# Nanobody mutations against a Naegleria rhodanese domain-containing protein

Target, a rhodanese domain-containing protein from Naegleria: MAKLITKQELSSLLQTNPSHVVLLDVREPSEYTSSDLPAIHSSAHNIPINTLKEAFHLNDTEFKNKYGFEKPKPTDSIVCYCKLGGRAQKATDTLAELGYENVRCFKGSASEWWSN

Starting nanobody binder (both chains numbered sequentially): DVQLQESGGGLVQAGGSLRLSCAASGSISRLQVMGWWRQAPGKEREFVARIYNDGVTTLADSVKGRFTISIDSAENTLALQMNRLKPEDTAVYYCFAMQFRKYWGQGTQVTVSS

Here is the predicted structure of the unmutated complex.
């Protein structure tokens, strides 16, 4: 069962301890670079949902070379988001199946984050 | 609302440099993200660079190592330093900002001759 994180909780965490969470934007690269809904925080890393499982089968060196950041450890806190929440839920379930213990889904995702 | 006005575009030889500026009418410190997008004739608008209010930047792969994005808080401006320009960089460059809504400038033309 995937755990959820609210906009309020995520906002608080990113304001105080952004390095304590690995923020994954699982949208397509064109969405990640979109002016319409920018990445919700400067710390967000883009790994599209379609390649996420393959990405996490890479060893630490391969992962860092390909994605530019350290591969999360199974105990690291991870938050997944996308545009509307569906892909983020799939991402959270995928990582949980791979043994990641602290994965949460930001269900409202970029659409909620940038809404007034 | 924030109004954005670009300047610094023009004609430059390949290999040359240009610095674009974007003046903001309101305080840029209240914006969460600012950036530059560009549109070549007949193409969709494409991402060039962005900077968040904490100073962290992201650049498109096609411009990494050649372009630098920065904010001058004292002048209330966003800048894009473009070095080693290529004909492929020819486009109208748009300043962009976001907090609760999107803000766009009118665009400035950059033309890189071979």
């Amino acid at each position: 069962m995937a755990k959820l994180i609210t906009k309020q909780e995520l906002s608080s965490l990113l304001q105080t301890n952004p390095s304590h969470v690995v923020l994954l934007d699982v949208r397509e690269p064109s969405e990640y670079t979109s002016s319409d809904l920018p990445a919700i925080h400067s710390s967000a890393h883009n790994i599209p949902i379609n390649t996420l499982k393959e990405a996490f089968h890479l060893n630490d060196t391969e992962f860092k070379n390909k994605y530019g950041f350290e591969k999360p450890k199974p105990t690291d806190s991870i938050v997944c988001y996308c545009k509307l929440g569906g892909r983020a839920q799939k991402a959270t379930d995928t990582l949980a199946e791979l043994g990641y213990e602290n994965v949460r889904c930001f269900k409202g995702s970029a659409s909620e984050w940038w809404s007034n | 609302d924030v109004q954005l006005q670009e300047s610094g575009g023009g004609l430059v030889q390949a290999g040359g440099s240009l610095r674009l500026s974007c003046a903001a009418s309101g305080s840029i410190s209240r914006l969460q993200v600012m950036g530059w997008w560009r549109q070549a004739p007949g193409k969709e608008r494409e991402f060039v660079a962005r900077i968040y209010n904490d100073g962290v930047t992201t650049l498109a792969d096609s411009v990494k190592g050649r372009f630098t994005i920065s904010i001058d808080s004292a002048e209330n401006t966003l800048a894009l330093q473009m070095n080693r320009l290529k004909p492929e960089d020819t486009a109208v460059y748009y300043c962009f900002a976001m907090q609760f809504r999107k803000y766009w400038g009118q665009g400035t033309q950059v033309t890189v001759s071979s």

All structures and binding effects described here were predicted by computation, and none was measured.

## Round 1: Tyr52 to Leu

Binder Tyr52, in CDR2, was changed to Leu. The tyrosine had hydrogen-bonded to the backbone of target Ala39 and rested against target His41 and Ser42. Predicted affinity was lower, and the starting design remained the parent. The variant could not be placed reliably on the target, possibly because a branched leucine cannot cover this loop as a flat ring does.

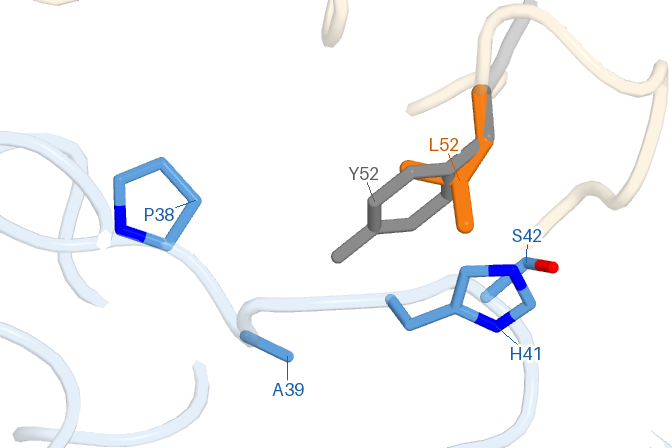
Binder Tyr52 to Leu on the parent's pose, with the old side chain gray, the new one orange, and target Pro38, Ala39, His41 and Ser42 blue. These views use one predicted model apiece and draw its polar contacts as dashes; the text counts only contacts that most of the models share.

## Round 2: Arg30 to Ser, Leu31 to Phe

Two binder CDR1 residues without lasting target contacts were mutated, Arg30 to Ser and Leu31 to Phe. Predicted affinity was essentially unchanged, and the parent was retained. Neither replacement engaged the target, which probably explains why changes in charge and size mattered so little.

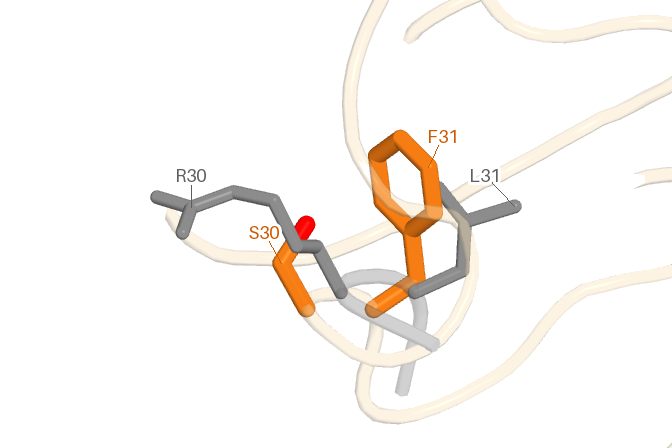
Binder Arg30 to Ser and Leu31 to Phe, with no target residue near enough to draw.

## Round 3: Gln32 to Ile, Arg50 to Leu, Asp54 to Tyr

Binder Gln32 (CDR1), which lay against target Trp114, became Ile. In CDR2, Arg50 became Leu and Asp54 became Tyr; they had hydrogen-bonded to the target's Tyr32 backbone and Ser42, respectively. The variant came out behind in the prediction and was dropped. Its binding position was uncertain. Leucine cannot replace arginine's hydrogen bond, and tyrosine is much bulkier than aspartate, but no single mutation could be blamed.

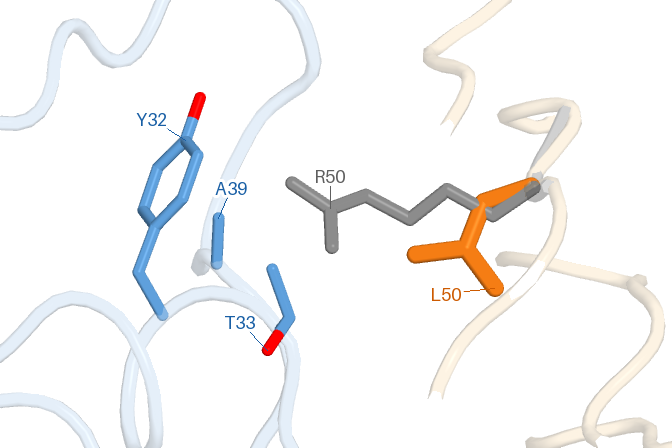
Binder Arg50 to Leu on the parent's pose, near target Tyr32, Thr33 and Ala39.

## Round 4: Gln32 to Met, Phe96 to Tyr

Binder Gln32, next to target Trp114, was changed to Met, and CDR3 Phe96, which contacted target Ser35, to Tyr. Together they were predicted to diminish binding, so the parent stood. No dependable complex emerged. Losing the glutamine amide may have mattered, although this round could not separate the two mutations.

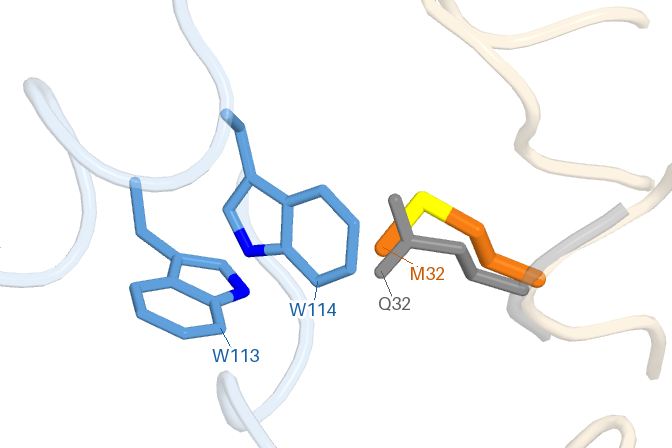
Binder Gln32 to Met on the parent's pose, beside target Trp113 and Trp114.

## Round 5: Val33 to Leu, Tyr52 to Arg, Asp54 to Glu

Binder Val33 (CDR1), which touched target Pro38, became Leu. Tyr52 became Arg and Asp54 became Glu, altering the binder's contacts with target Ala39, His41 and Ser42. By the model, this variant was less likely to bind, and it was discarded. Its placement was unresolved. Removing the ring at position 52 was one plausible cause, though the longer side chains at 33 and 54 may also have fitted poorly.

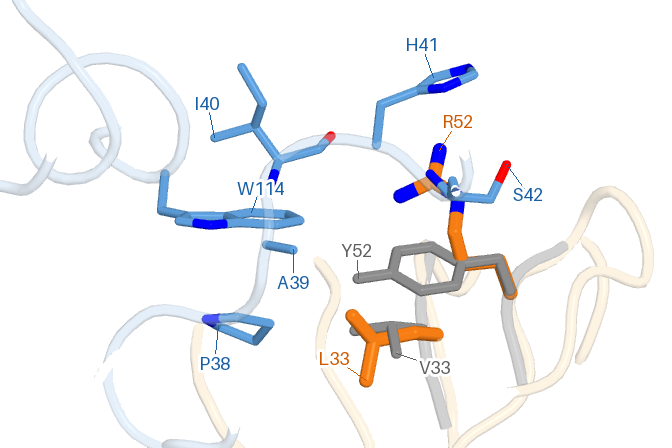
Binder Tyr52 to Arg and Val33 to Leu on the parent's pose, with target Pro38 through Ser42 and Trp114.

## Round 6: Arg30 to Ser, Lys102 to Met

Binder Arg30, which had no stable target contact, was changed to Ser, and CDR3 Lys102, which formed a salt bridge with target Asp36, to Met. Predicted affinity fell, and the parent was kept. The model found no convincing binding arrangement. Because Ser30 had been tolerated in round 2, the likelier cause was methionine, which is similar to lysine in length but cannot pair with a negative charge.

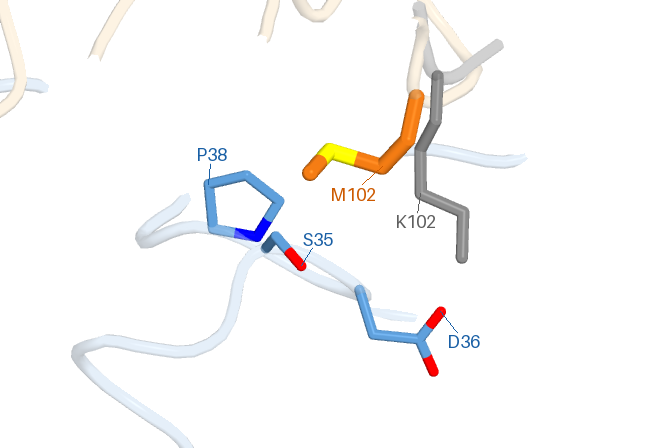
Binder Lys102 to Met on the parent's pose, near target Ser35, Asp36 and Pro38.

## Round 7: Phe96 to Tyr, Gln99 to Asp

In the binder's CDR3, Phe96 became Tyr and Gln99 became Asp. The former had rested against target Ser35, while the latter only grazed target Trp114. This pair came out ahead in the prediction and became the parent. Tyr96 kept the ring contact and added a hydrogen bond to the Ser35 backbone, while Asp99 remained peripheral. The new bond offered a plausible explanation, but a contribution from Asp99 could not be excluded.

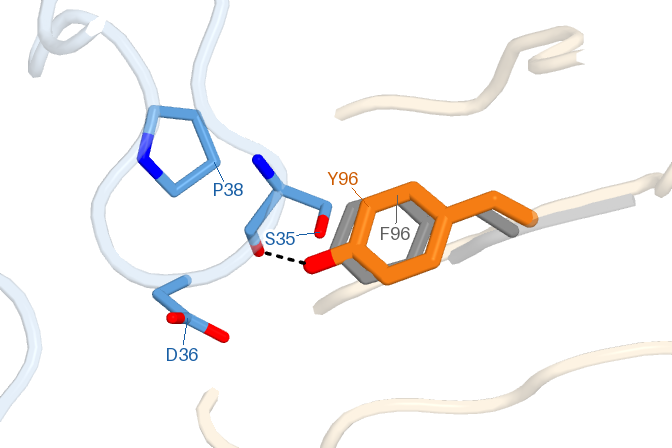
Binder Phe96 to Tyr, with target Ser35, Asp36 and Pro38.

## Round 8: Thr58 to Asn

Binder Thr58, a CDR2 residue with no persistent target contact, was changed to Asn. The mutation was predicted to boost binding and was carried forward. Asn58 only brushed target Tyr32, but binder framework Trp37 regained a hydrogen bond to the target Thr33 backbone, seen earlier in the starting design. The benefit may therefore have come indirectly, from a small shift in how the binder sat.

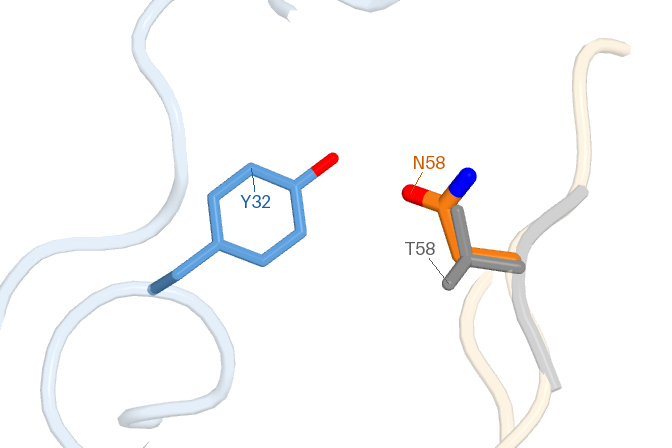
Binder Thr58 to Asn, beside target Tyr32.

## Round 9: Phe100 to Leu

Binder Phe100, which lay against target Asn116 from CDR3, was replaced by Leu. Predicted affinity was lower, leaving the parent in place. Leu100 made only glancing contact with target Trp114, Ser115 and Asn116, and binder Trp37 lost its bond to target Thr33. In this background, the smaller side chain apparently sat too loosely.

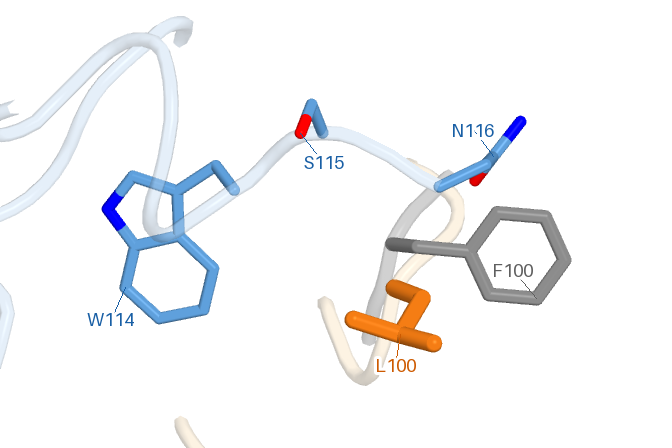
Binder Phe100 to Leu, with target Trp114, Ser115 and Asn116.

## Round 10: Tyr96 to Phe, Phe100 to Leu

Binder Tyr96, hydrogen-bonded to the target Ser35 backbone, was returned to Phe, while Phe100, against target Asn116, became Leu. The variant came out far behind in the prediction and was not kept. It could not be positioned with confidence. The drop exceeded that for Leu100 alone, suggesting that this parent depended on the Tyr96 hydroxyl.

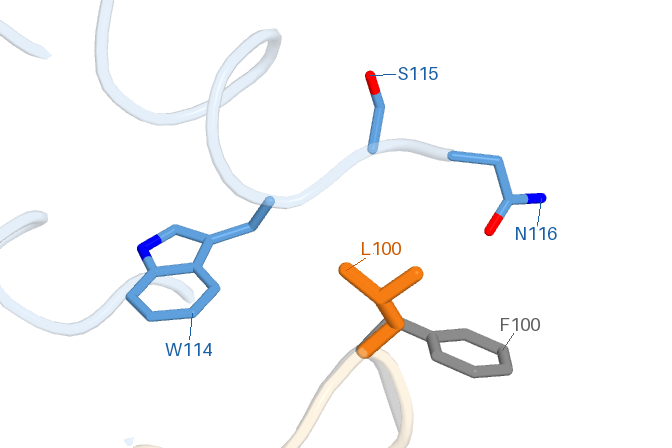
Binder Phe100 to Leu, one of the paired mutations, near target Trp114, Ser115 and Asn116.

## Round 11: Tyr96 to Phe

Binder Tyr96 alone was changed to Phe, removing the hydroxyl from the residue bonded to target Ser35. The model rated this variant much less likely to bind, and the parent was unchanged. Again, no reliable complex was obtained. This isolated the hydroxyl as important in this particular background, presumably through its backbone hydrogen bond.

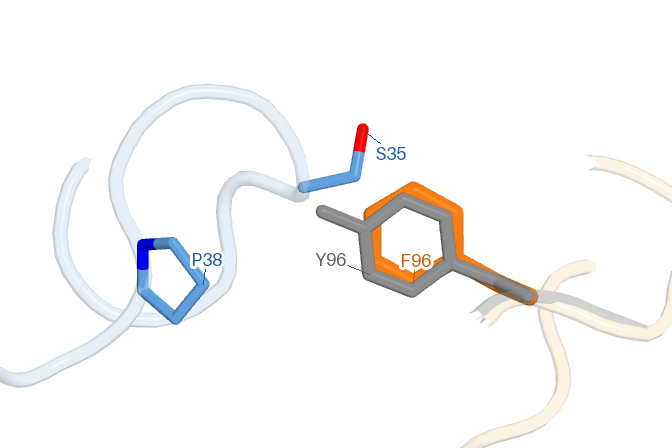
Binder Tyr96 to Phe on the parent's pose, with target Ser35 and Pro38.

## Round 12: Tyr52 to Phe, Tyr96 to Phe, Phe100 to Leu

Binder Tyr52 and Tyr96, hydrogen-bonded to the backbones of target Ala39 and Ser35, respectively, both became Phe. Binder Phe100, against target Asn116, became Leu. Predicted affinity was much higher, and all three mutations entered the new parent.

Phe52 still covered target His41 and Ser42, Phe96 still met Ser35, and Leu100 settled against Trp114 and Asn116. Both tyrosine hydrogen bonds were gone, as was the bond from binder Trp37 to target Thr33. Only Phe52 distinguished this variant from that of round 10, so it made the difference in this combination. Shedding its hydroxyl may have let the binder seat differently, but the contacts did not fully explain the reversal.

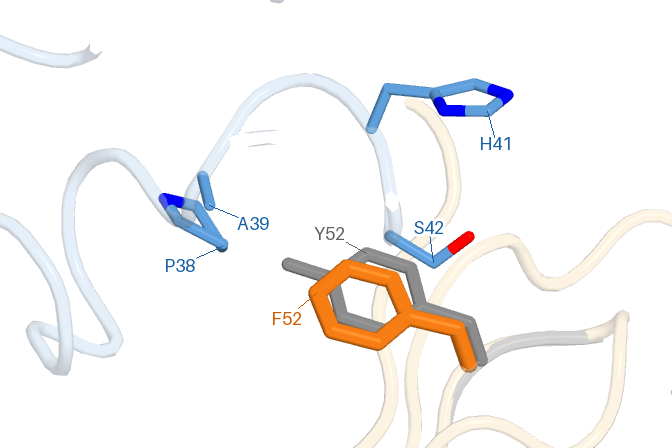
Binder Tyr52 to Phe, with target Pro38, Ala39, His41 and Ser42.

## Round 13: Val56 to His, Leu100 to Thr

Binder Val56 (CDR2), which touched target Ser42, became His, and Leu100, against target Trp114 and Asn116, became Thr. These mutations were predicted to diminish binding and were set aside. His56 maintained the Ser42 contact, whereas Thr100 hydrogen-bonded to Asn116 but no longer lay against Trp114. The polar bond may not have repaid the lost hydrophobic contact, although His56 could also have contributed.

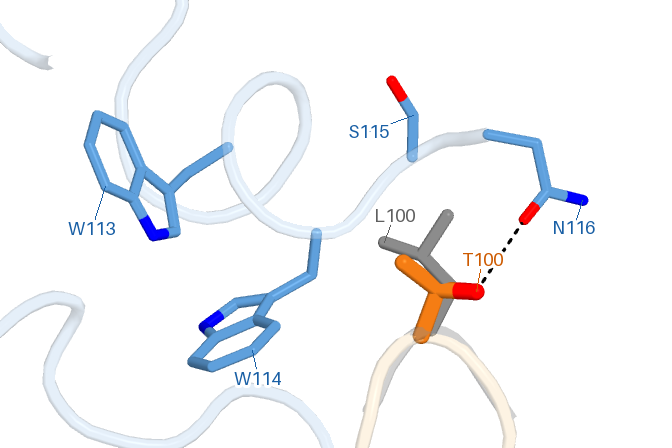
Binder Leu100 to Thr, with target Trp113 through Asn116.

## Round 14: Val56 to Gln, Leu100 to Ser

Binder Val56, beside target Ser42, was changed to Gln, and Leu100, beside target Trp114 and Asn116, to Ser. The parent stayed ahead in the prediction and was retained. Gln56 still reached Ser42, but Ser100 only skimmed Trp114. Binder Trp37 recovered its bond to target Thr33, which was evidently not enough. The result again suggested that a small polar residue at 100 covered too little surface, with the effect of position 56 unresolved.

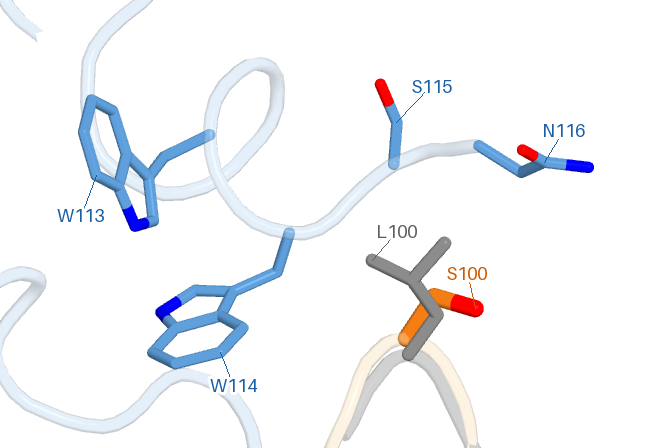
Binder Leu100 to Ser, with target Trp113 through Asn116.

## Round 15: Phe52 to Tyr, Leu100 to Phe, Arg101 to Pro

Binder Phe52, against target His41 and Ser42, reverted to Tyr, and Leu100, against target Trp114 and Asn116, reverted to Phe. CDR3 Arg101, which made no consistent target contact, became Pro. Predicted affinity dropped sharply, and the variant was abandoned. Its position on the target was poorly defined. The reversions restored the combination of Tyr52, Phe96 and Phe100 seen in round 11, and proline may additionally have constrained the loop.

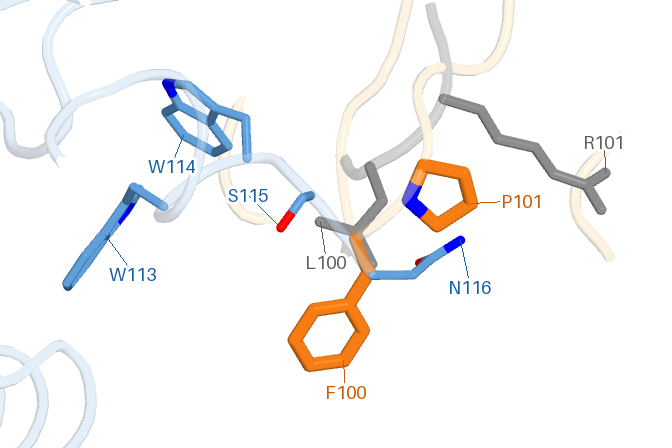
Binder Leu100 to Phe and Arg101 to Pro, near target Trp113 through Asn116.

## Round 16: Val33 to Ile

Binder Val33, in contact with target Pro38, was lengthened to Ile. By the model, the variant was more likely to bind, and it became the parent. Ile33 touched both Pro38 and target Trp114, and binder Lys102 gained contact with target Ser35. The extra carbon probably filled space between the proline and tryptophan rings while preserving valine's branching near the backbone.

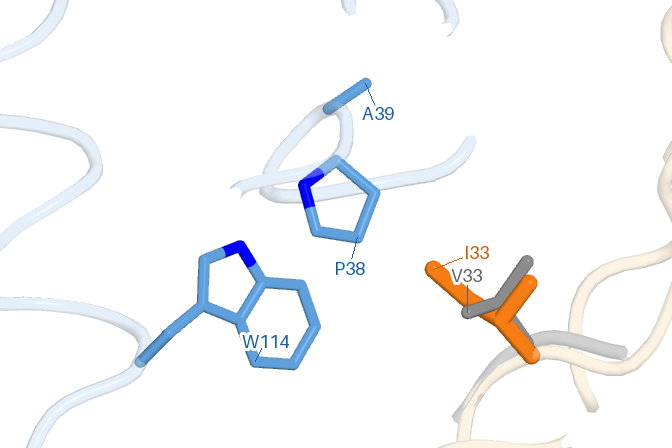
Binder Val33 to Ile, with target Pro38, Ala39 and Trp114.

## Round 17: Phe52 to His, Met98 to Phe, Leu100 to Asn

Binder Phe52 became His, CDR3 Met98 became Phe, and Leu100 became Asn. On the target, they had contacted His41 and Ser42, Pro38 and Trp114, and Trp114 through Asn116, respectively. The combination was predicted to diminish binding greatly and was not adopted.

His52 touched only Ser42, Phe98 kept methionine's partners, and Asn100 exchanged leucine's broad contact for a hydrogen bond to Asn116. Binder Ile33 lost target Trp114, and binder Lys102 lost its Ser35 contact and a hydrogen bond to the target Asp36 backbone. Greater polarity at 52 and 100 and crowding by the rigid Phe98 were all possible causes.

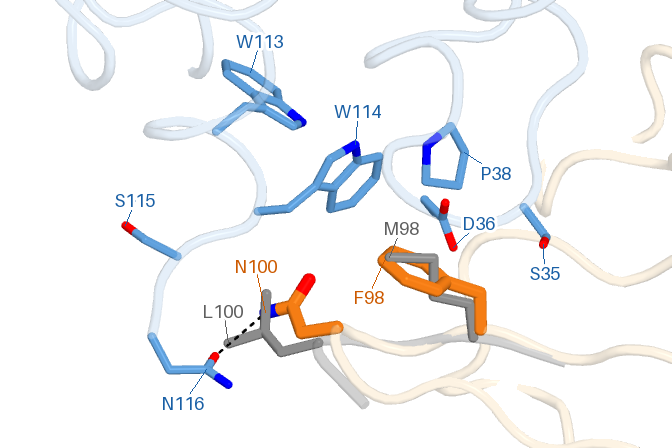
Binder Met98 to Phe and Leu100 to Asn, with target Ser35, Asp36, Pro38 and Trp113 through Asn116.

## Final design

The best design came from round 16 and carried Val33 to Ile, Tyr52 to Phe, Thr58 to Asn, Gln99 to Asp and Phe100 to Leu. Its predicted affinity was much higher than that of the starting design, and its interface was modelled with confidence.

Final binder sequence: DVQLQESGGGLVQAGGSLRLSCAASGSISRLQIMGWWRQAPGKEREFVARIFNDGVTNLADSVKGRFTISIDSAENTLALQMNRLKPEDTAVYYCFAMDLRKYWGQGTQVTVSS

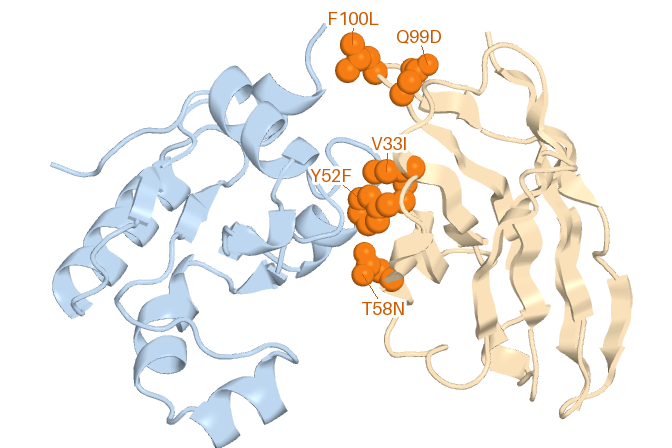
The final complex, with the target pale blue, the binder pale orange, and side chains differing from the start shown as orange spheres.

## What the target wants from a binder

The predictions favored hydrophobic side chains around target Pro38 and Trp114: binder Ile33 and Met98 touched both, and Leu100 covered Trp114 through Asn116. Against target His41 and Ser42, they favored an aromatic ring at binder position 52, best as Phe alongside Phe96 and Leu100. Target Ser35 was enclosed by binder Phe96 and framework Trp37 and Trp104, while framework Phe47 met target Thr33.

The favored design retained its polar anchors, with binder Lys102 pairing with target Asp36, Arg50 bonding to the target Tyr32 backbone, and Asp54 bonding to target Ser42. It also kept binder Gln32 and Val56 and gained from Asn58 at the edge.

Changes to avoid, by these predictions, were removing the ring at binder position 52, neutralizing Lys102 and placing small polar residues at 100, although the last two were tested only alongside other mutations. Binder positions 52, 96 and 100 were best judged together, since mutations unfavorable on their own belonged to the favored combination.